Residue replacements in a minibinder against a bacterial HEAT repeat domain-containing protein

Target, a HEAT repeat domain-containing protein from Bacteria: MTATQLLQAVGPELRDEIITYIQTQERAAYRVVIQNLSAARRLRPVFVQKKTKAEQAVWVADQLKLKSSEDITAQLLQIWLIKGQQEMLVTFLDAVGIEHDGKGEVQDLPEEIEEDKADAGVAALMEKFPAKKVALYLFMFQLQKPDGWDGLKKAIEKNPELKLEVA
Starting minibinder, 81 residues: DFVEFLEEEFEGEENLREVVEEFKEFLKRRPIEDLDELFFQFFYFLDERLRREGSLSEEEAREARRIVRRYFRDYFFRRRR

The binder was modelled with its third and fourth helices against a largely helical face of the target. In the middle of helix 3, binder Phe40 filled a pocket lined by target Ala29, Val32, Val33, Ile72, Leu76 and Ile79. In helix 4, binder Phe76 and Phe77 covered target Leu81, Ile82, Leu109 and Phe141. Charged residues lay around this greasy centre: binder Asp34 and Asp36 paired with target Lys83, and binder Arg65 and Arg69 with target Asp71. All structures here are models, and every verdict on binding is a prediction derived from a score of the modelled interface, not a measurement. Each candidate was built from the running best, which at first was the starting design.

1. The first candidate carried a single replacement, R51F, in helix 3. Predicted binding was reduced, and the starting design remained the running best. Binder Arg51 had made only a marginal contact with target Ala39, whereas Phe51 rested against target Ala40. One small contact was thus exchanged for another, and the contacts do not explain the drop.

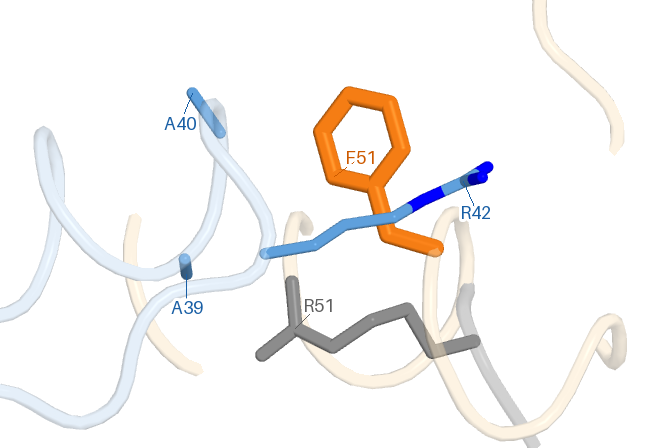
Close-up of R51F, with the old side chain in gray, the new one in orange and target residues Ala39, Ala40 and Arg42 in blue. Here and below, any dashes link polar atoms that lie close in one sampled model; only those that persist from model to model count as bonds in the text.

2. The next candidate carried D34Y, in the loop before helix 3. Computed binding went down by a large margin, so the running best stood. Binder Asp34 had formed a salt bridge with target Lys83, although it also lay near the like-charged target Glu26. The model with Tyr34 gave no reliable placement, so no new contacts could be read. A likely reason is the loss of the negative charge facing the lysine, which tyrosine cannot replace.

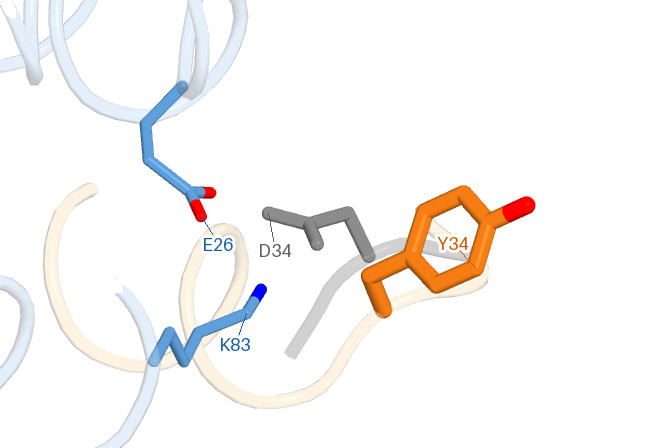
Close-up of D34Y, with target residues Glu26 and Lys83.

3. Three replacements were made together: E37D in helix 3, and R69F and F72N in helix 4. Predicted binding was greatly reduced, and the running best did not change. Binder Glu37 had packed against target Ala28, Arg69 had formed a salt bridge with target Asp71, and the backbone of Phe72 had hydrogen-bonded to target Gln78. The new interface could not be modelled with confidence. Loss of the positive charge opposite Asp71 may have contributed, but the three effects cannot be separated.

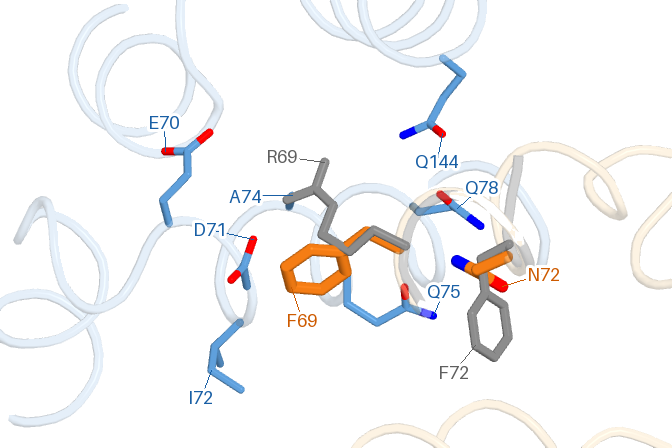
Close-up of R69F and F72N, the variant laid onto the earlier design's pose, with target residues Glu70, Asp71, Ile72, Ala74, Gln75, Gln78 and Gln144.

4. This candidate combined F39S in helix 3, F72S in helix 4 and R78V in the loop after it. Computed binding went down, and the running best was kept. Binder Phe39 had packed on target Gln75, which Ser39 hardly reached. Ser72 hydrogen-bonded to Gln75, and Val78 packed on target Val106 and Leu109, where Arg78 had made only light contact. Elsewhere, binder Asp36 lost its hydrogen bond to Gln75 and Phe43 its packing on Asp71. The new contacts evidently did not make up for the losses, though no single replacement can be blamed.

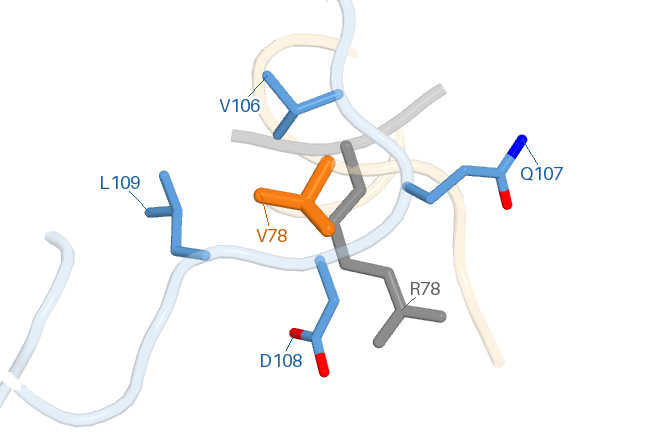
Close-up of R78V, with target residues Val106, Gln107, Asp108 and Leu109.

5. E37I and F39Y in helix 3 were joined with R69F in helix 4. The result was a large fall in predicted binding, and the running best carried on. The replacements affected the packing of Glu37 on target Ala28, the packing of Phe39 on target Gln75 and the salt bridge from Arg69 to target Asp71. No dependable pose was obtained, so the contacts cannot show which replacement did the harm.

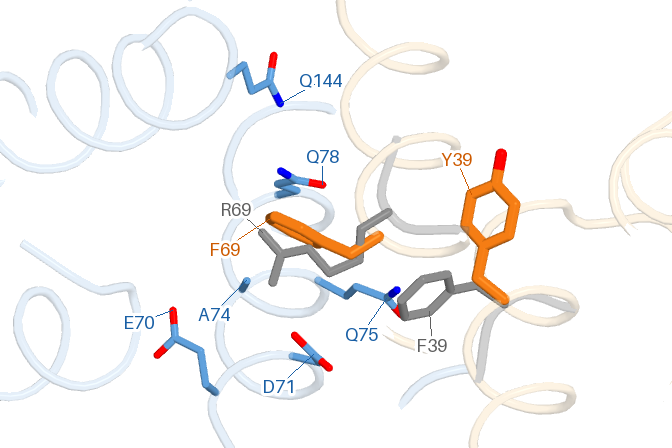
Close-up of R69F and F39Y, with target residues Glu70, Asp71, Ala74, Gln75, Gln78 and Gln144.

6. F77R was tried alone, near the end of helix 4. Computed binding went down sharply, leaving the running best as it was. Binder Phe77 had packed on target Leu109, Phe141, Gln144 and Lys145, while its backbone hydrogen-bonded to the backbone of target Val106. With Arg77 the pose could not be trusted. Putting a positive charge among greasy residues, and close to Lys145, probably accounts for much of the loss.

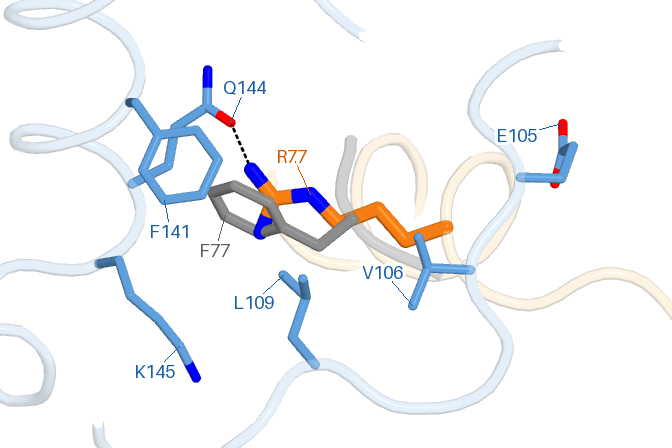
Close-up of F77R, with target residues Glu105, Val106, Leu109, Phe141, Gln144 and Lys145.

7. The replacement F39A tested position 39 by itself. Predicted binding was reduced, and the running best was retained. Ala39 only grazed target Gln75, on which Phe39 had packed. Binder Asp36 also lost its hydrogen bond to Gln75, and Phe43 shifted its packing from target Asp71 to Ile72. The simplest inference is that alanine is too small to cover Gln75.

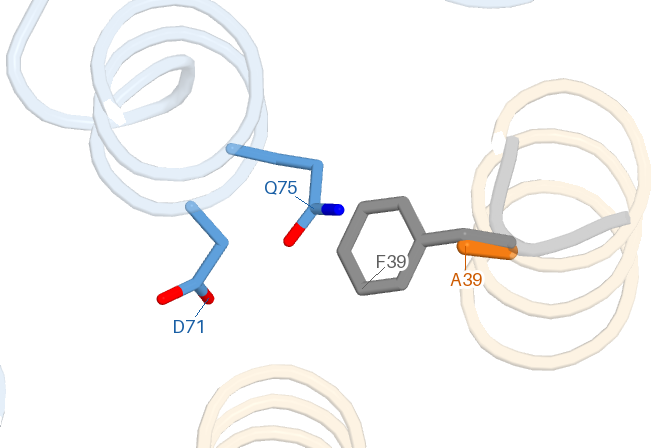
Close-up of F39A, with target residues Asp71 and Gln75.

8. D34R, F39K and F76I were combined. Computed binding fell by a large margin, and the running best persisted. Asp34 had paired with target Lys83, Phe39 had packed on target Gln75, and Phe76 had covered target Gln78, Leu81, Ile82, Phe141 and Gln144. No trustworthy arrangement emerged from the model. Arg34 would bring a positive charge towards Lys83, a plausible source of harm, but the shares of the other two remain unknown.

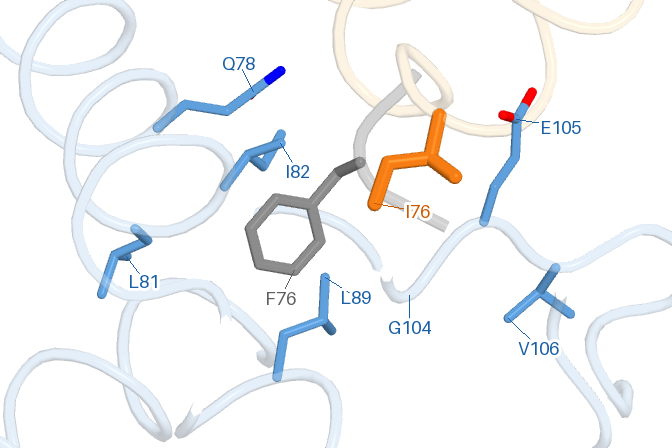
Close-up of F76I, the variant laid onto the earlier design's pose, with target residues Gln78, Leu81, Ile82, Leu89, Gly104, Glu105 and Val106.

9. Another triple candidate held F39Y, R69Q and F77L. Predicted binding was again greatly reduced, and the running best stayed in place. The replacements touched the packing on target Gln75, the salt bridge with target Asp71 and the packing on Leu109, Phe141, Gln144 and Lys145. The placement was too uncertain to read. Leucine is greasy but lacks the aromatic ring of phenylalanine, which may have mattered, yet the set does not isolate it.

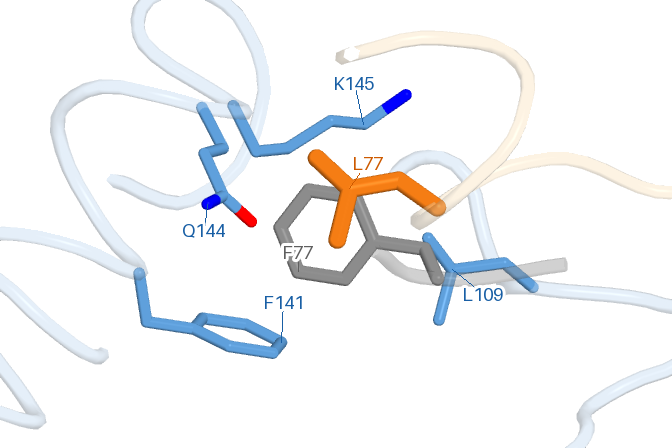
Close-up of F77L, with target residues Leu109, Phe141, Gln144 and Lys145.

10. D36R stood alone in helix 3. Computed binding went down steeply, and the running best was unaltered. Binder Asp36 had hydrogen-bonded to target Gln75, packed on Ile79 and formed a salt bridge with Lys83. Arg36 yielded no settled pose. Arginine near target Lys83 would set like charges against each other, which is the probable cause.

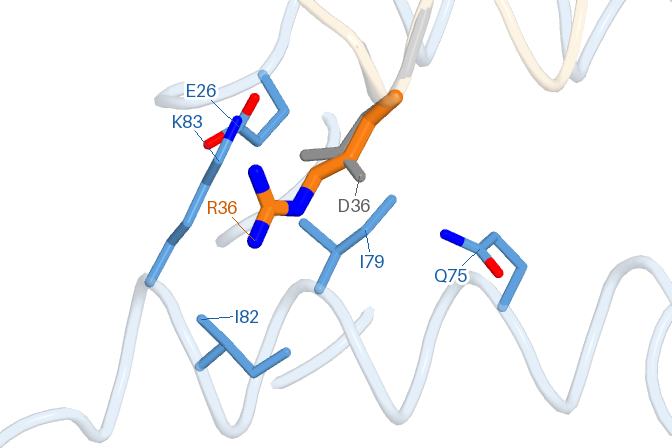
Close-up of D36R, the variant laid onto the earlier design's pose, with target residues Glu26, Gln75, Ile79, Ile82 and Lys83.

11. F72M was made alone in helix 4. Predicted binding was improved, and this candidate became the running best. The backbone of Phe72 had hydrogen-bonded to target Gln78; Met72 showed only slight contact with target Gln75 and Gln78. Binder Tyr44 gained packing on target Ala39. These modest changes do not account for the gain.

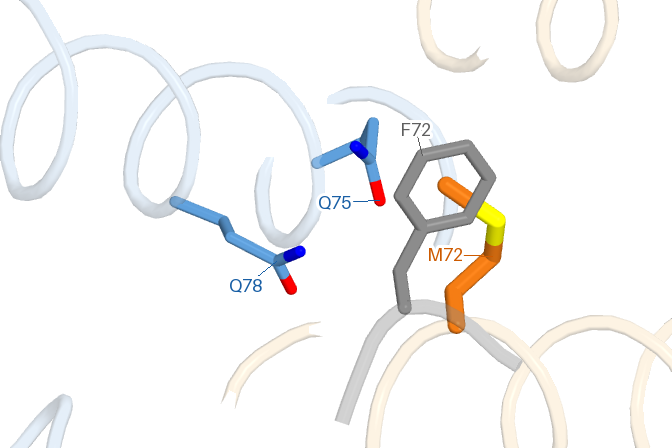
Close-up of F72M, with target residues Gln75 and Gln78.

12. Built on Met72, this candidate combined F43R and R51H in helix 3 with R69Q in helix 4. Computed binding went up, and all three replacements were carried forward. Phe43 had packed on target Asp71; Arg43 kept that packing, added Ile72, hydrogen-bonded to Asn36 and formed a salt bridge with Asp71. Gln69 still packed on Asp71 but lost its own salt bridge, and His51 had no stable contact. Charge pairing with Asp71 had in part moved from position 69 to 43, which may have helped, though the gain belongs to the set.

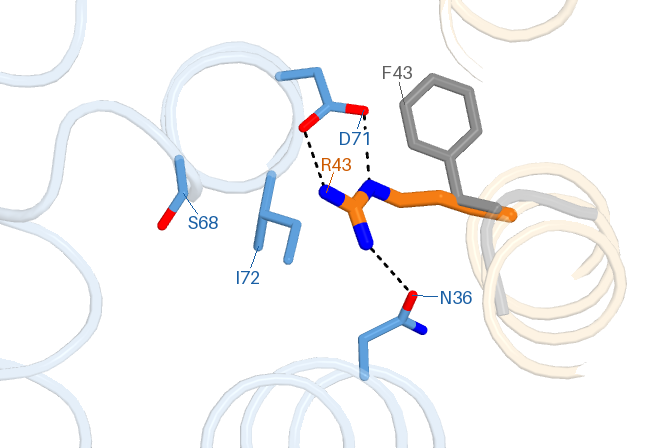
Close-up of F43R, with target residues Asn36, Ser68, Asp71 and Ile72.

13. F39Y was now tested by itself. Predicted binding was essentially unchanged, so the running best was not replaced. Tyr39 packed on target Gln75 just as Phe39 had. Binder Phe77 gained packing on target Leu89, Leu93 and Val106 and lost it on Gln144. An aromatic ring at position 39 seems to be enough, with or without the hydroxyl.

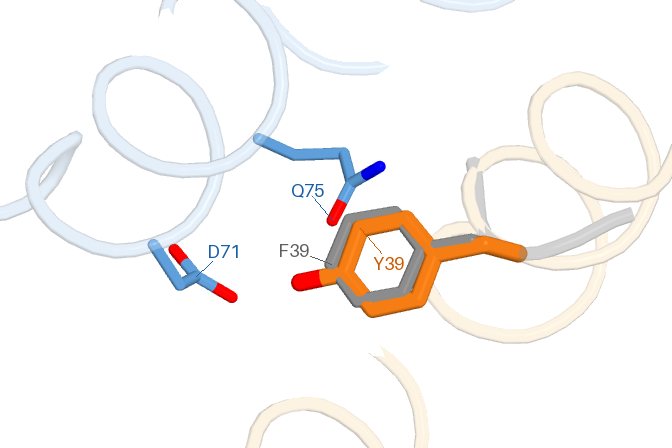
Close-up of F39Y, with target residues Asp71 and Gln75.

14. Q41K followed, in helix 3. Computed binding went down, and the running best was held. Lys41 still packed on target Val32 and added a hydrogen bond to target Gln35, but binder Arg43 lost its hydrogen bond to Asn36. The contacts nearly balance, so they do not clearly explain the decline.

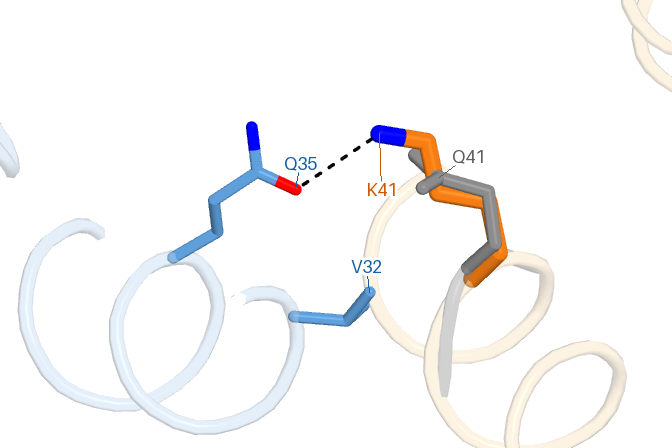
Close-up of Q41K, with target residues Val32 and Gln35.

15. The last candidate united D36H, F39Y and R43Y, all in helix 3. Predicted binding was improved, and it became the running best. His36 kept packing on target Ile79 and hydrogen-bonded to Gln78, giving up the salt bridge with Lys83. Tyr39 again packed on Gln75. Tyr43 packed on Asp71 and Ile72 and hydrogen-bonded to Asp71 in place of the salt bridge. Binder Gln69 also gained a hydrogen bond to Gln75, and Phe76 gained packing on Tyr137. Since F39Y alone had changed nothing, the gain probably came from the other two replacements or from the combination.

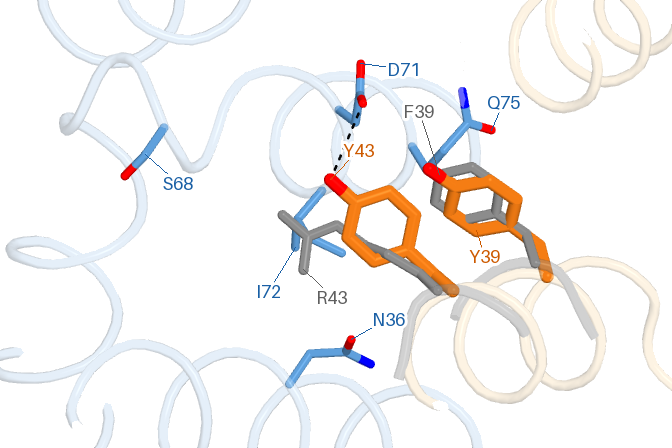
Close-up of R43Y and F39Y, with target residues Asn36, Ser68, Asp71, Ile72 and Gln75.

This last candidate was the best overall, with predicted binding far above that of the starting design.

Final design: DFVEFLEEEFEGEENLREVVEEFKEFLKRRPIEDLHELYFQFYYFLDERLHREGSLSEEEAREARRIVQRYMRDYFFRRRR

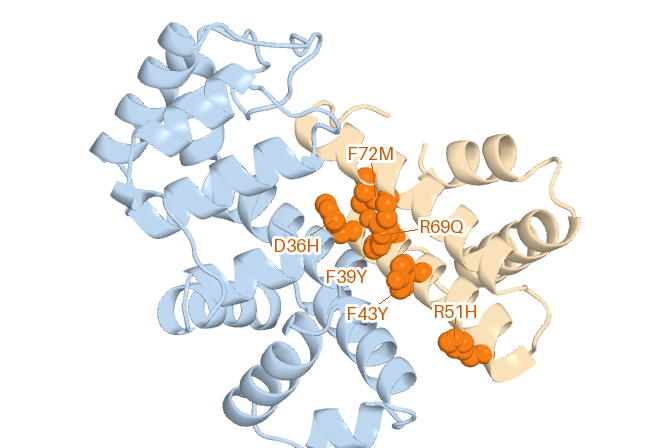
The whole final complex, with the target in pale blue, the binder in pale orange and the side chains that differ from the start as orange spheres.

The predictions favor a binder that sets an aromatic core into the target's greasy groove and surrounds it with polar side chains matched to their neighbours. Phe40, never varied, fills the central pocket, and Phe76 and Phe77 cover the second patch. Arginine at 77 was strongly disfavored; Leu77 and Ile76 appeared only in failing sets and remain unresolved. Position 39 needs a flat aromatic residue, Phe or Tyr, since alanine was too small. Near target Lys83, position 34 should stay acidic, and position 36 accepted Asp or, within a set, His, but not Arg. Opposite target Asp71, position 43 did well with Arg and then Tyr, both able to pack and to hydrogen-bond, while Gln69 was tolerated once Arg43 was present. Met suited position 72, and Gln41 was better left alone than changed to Lys. Above all, the predictions advise against positive charge near Lys83 and against charge within the greasy patch around Leu109 and Phe141.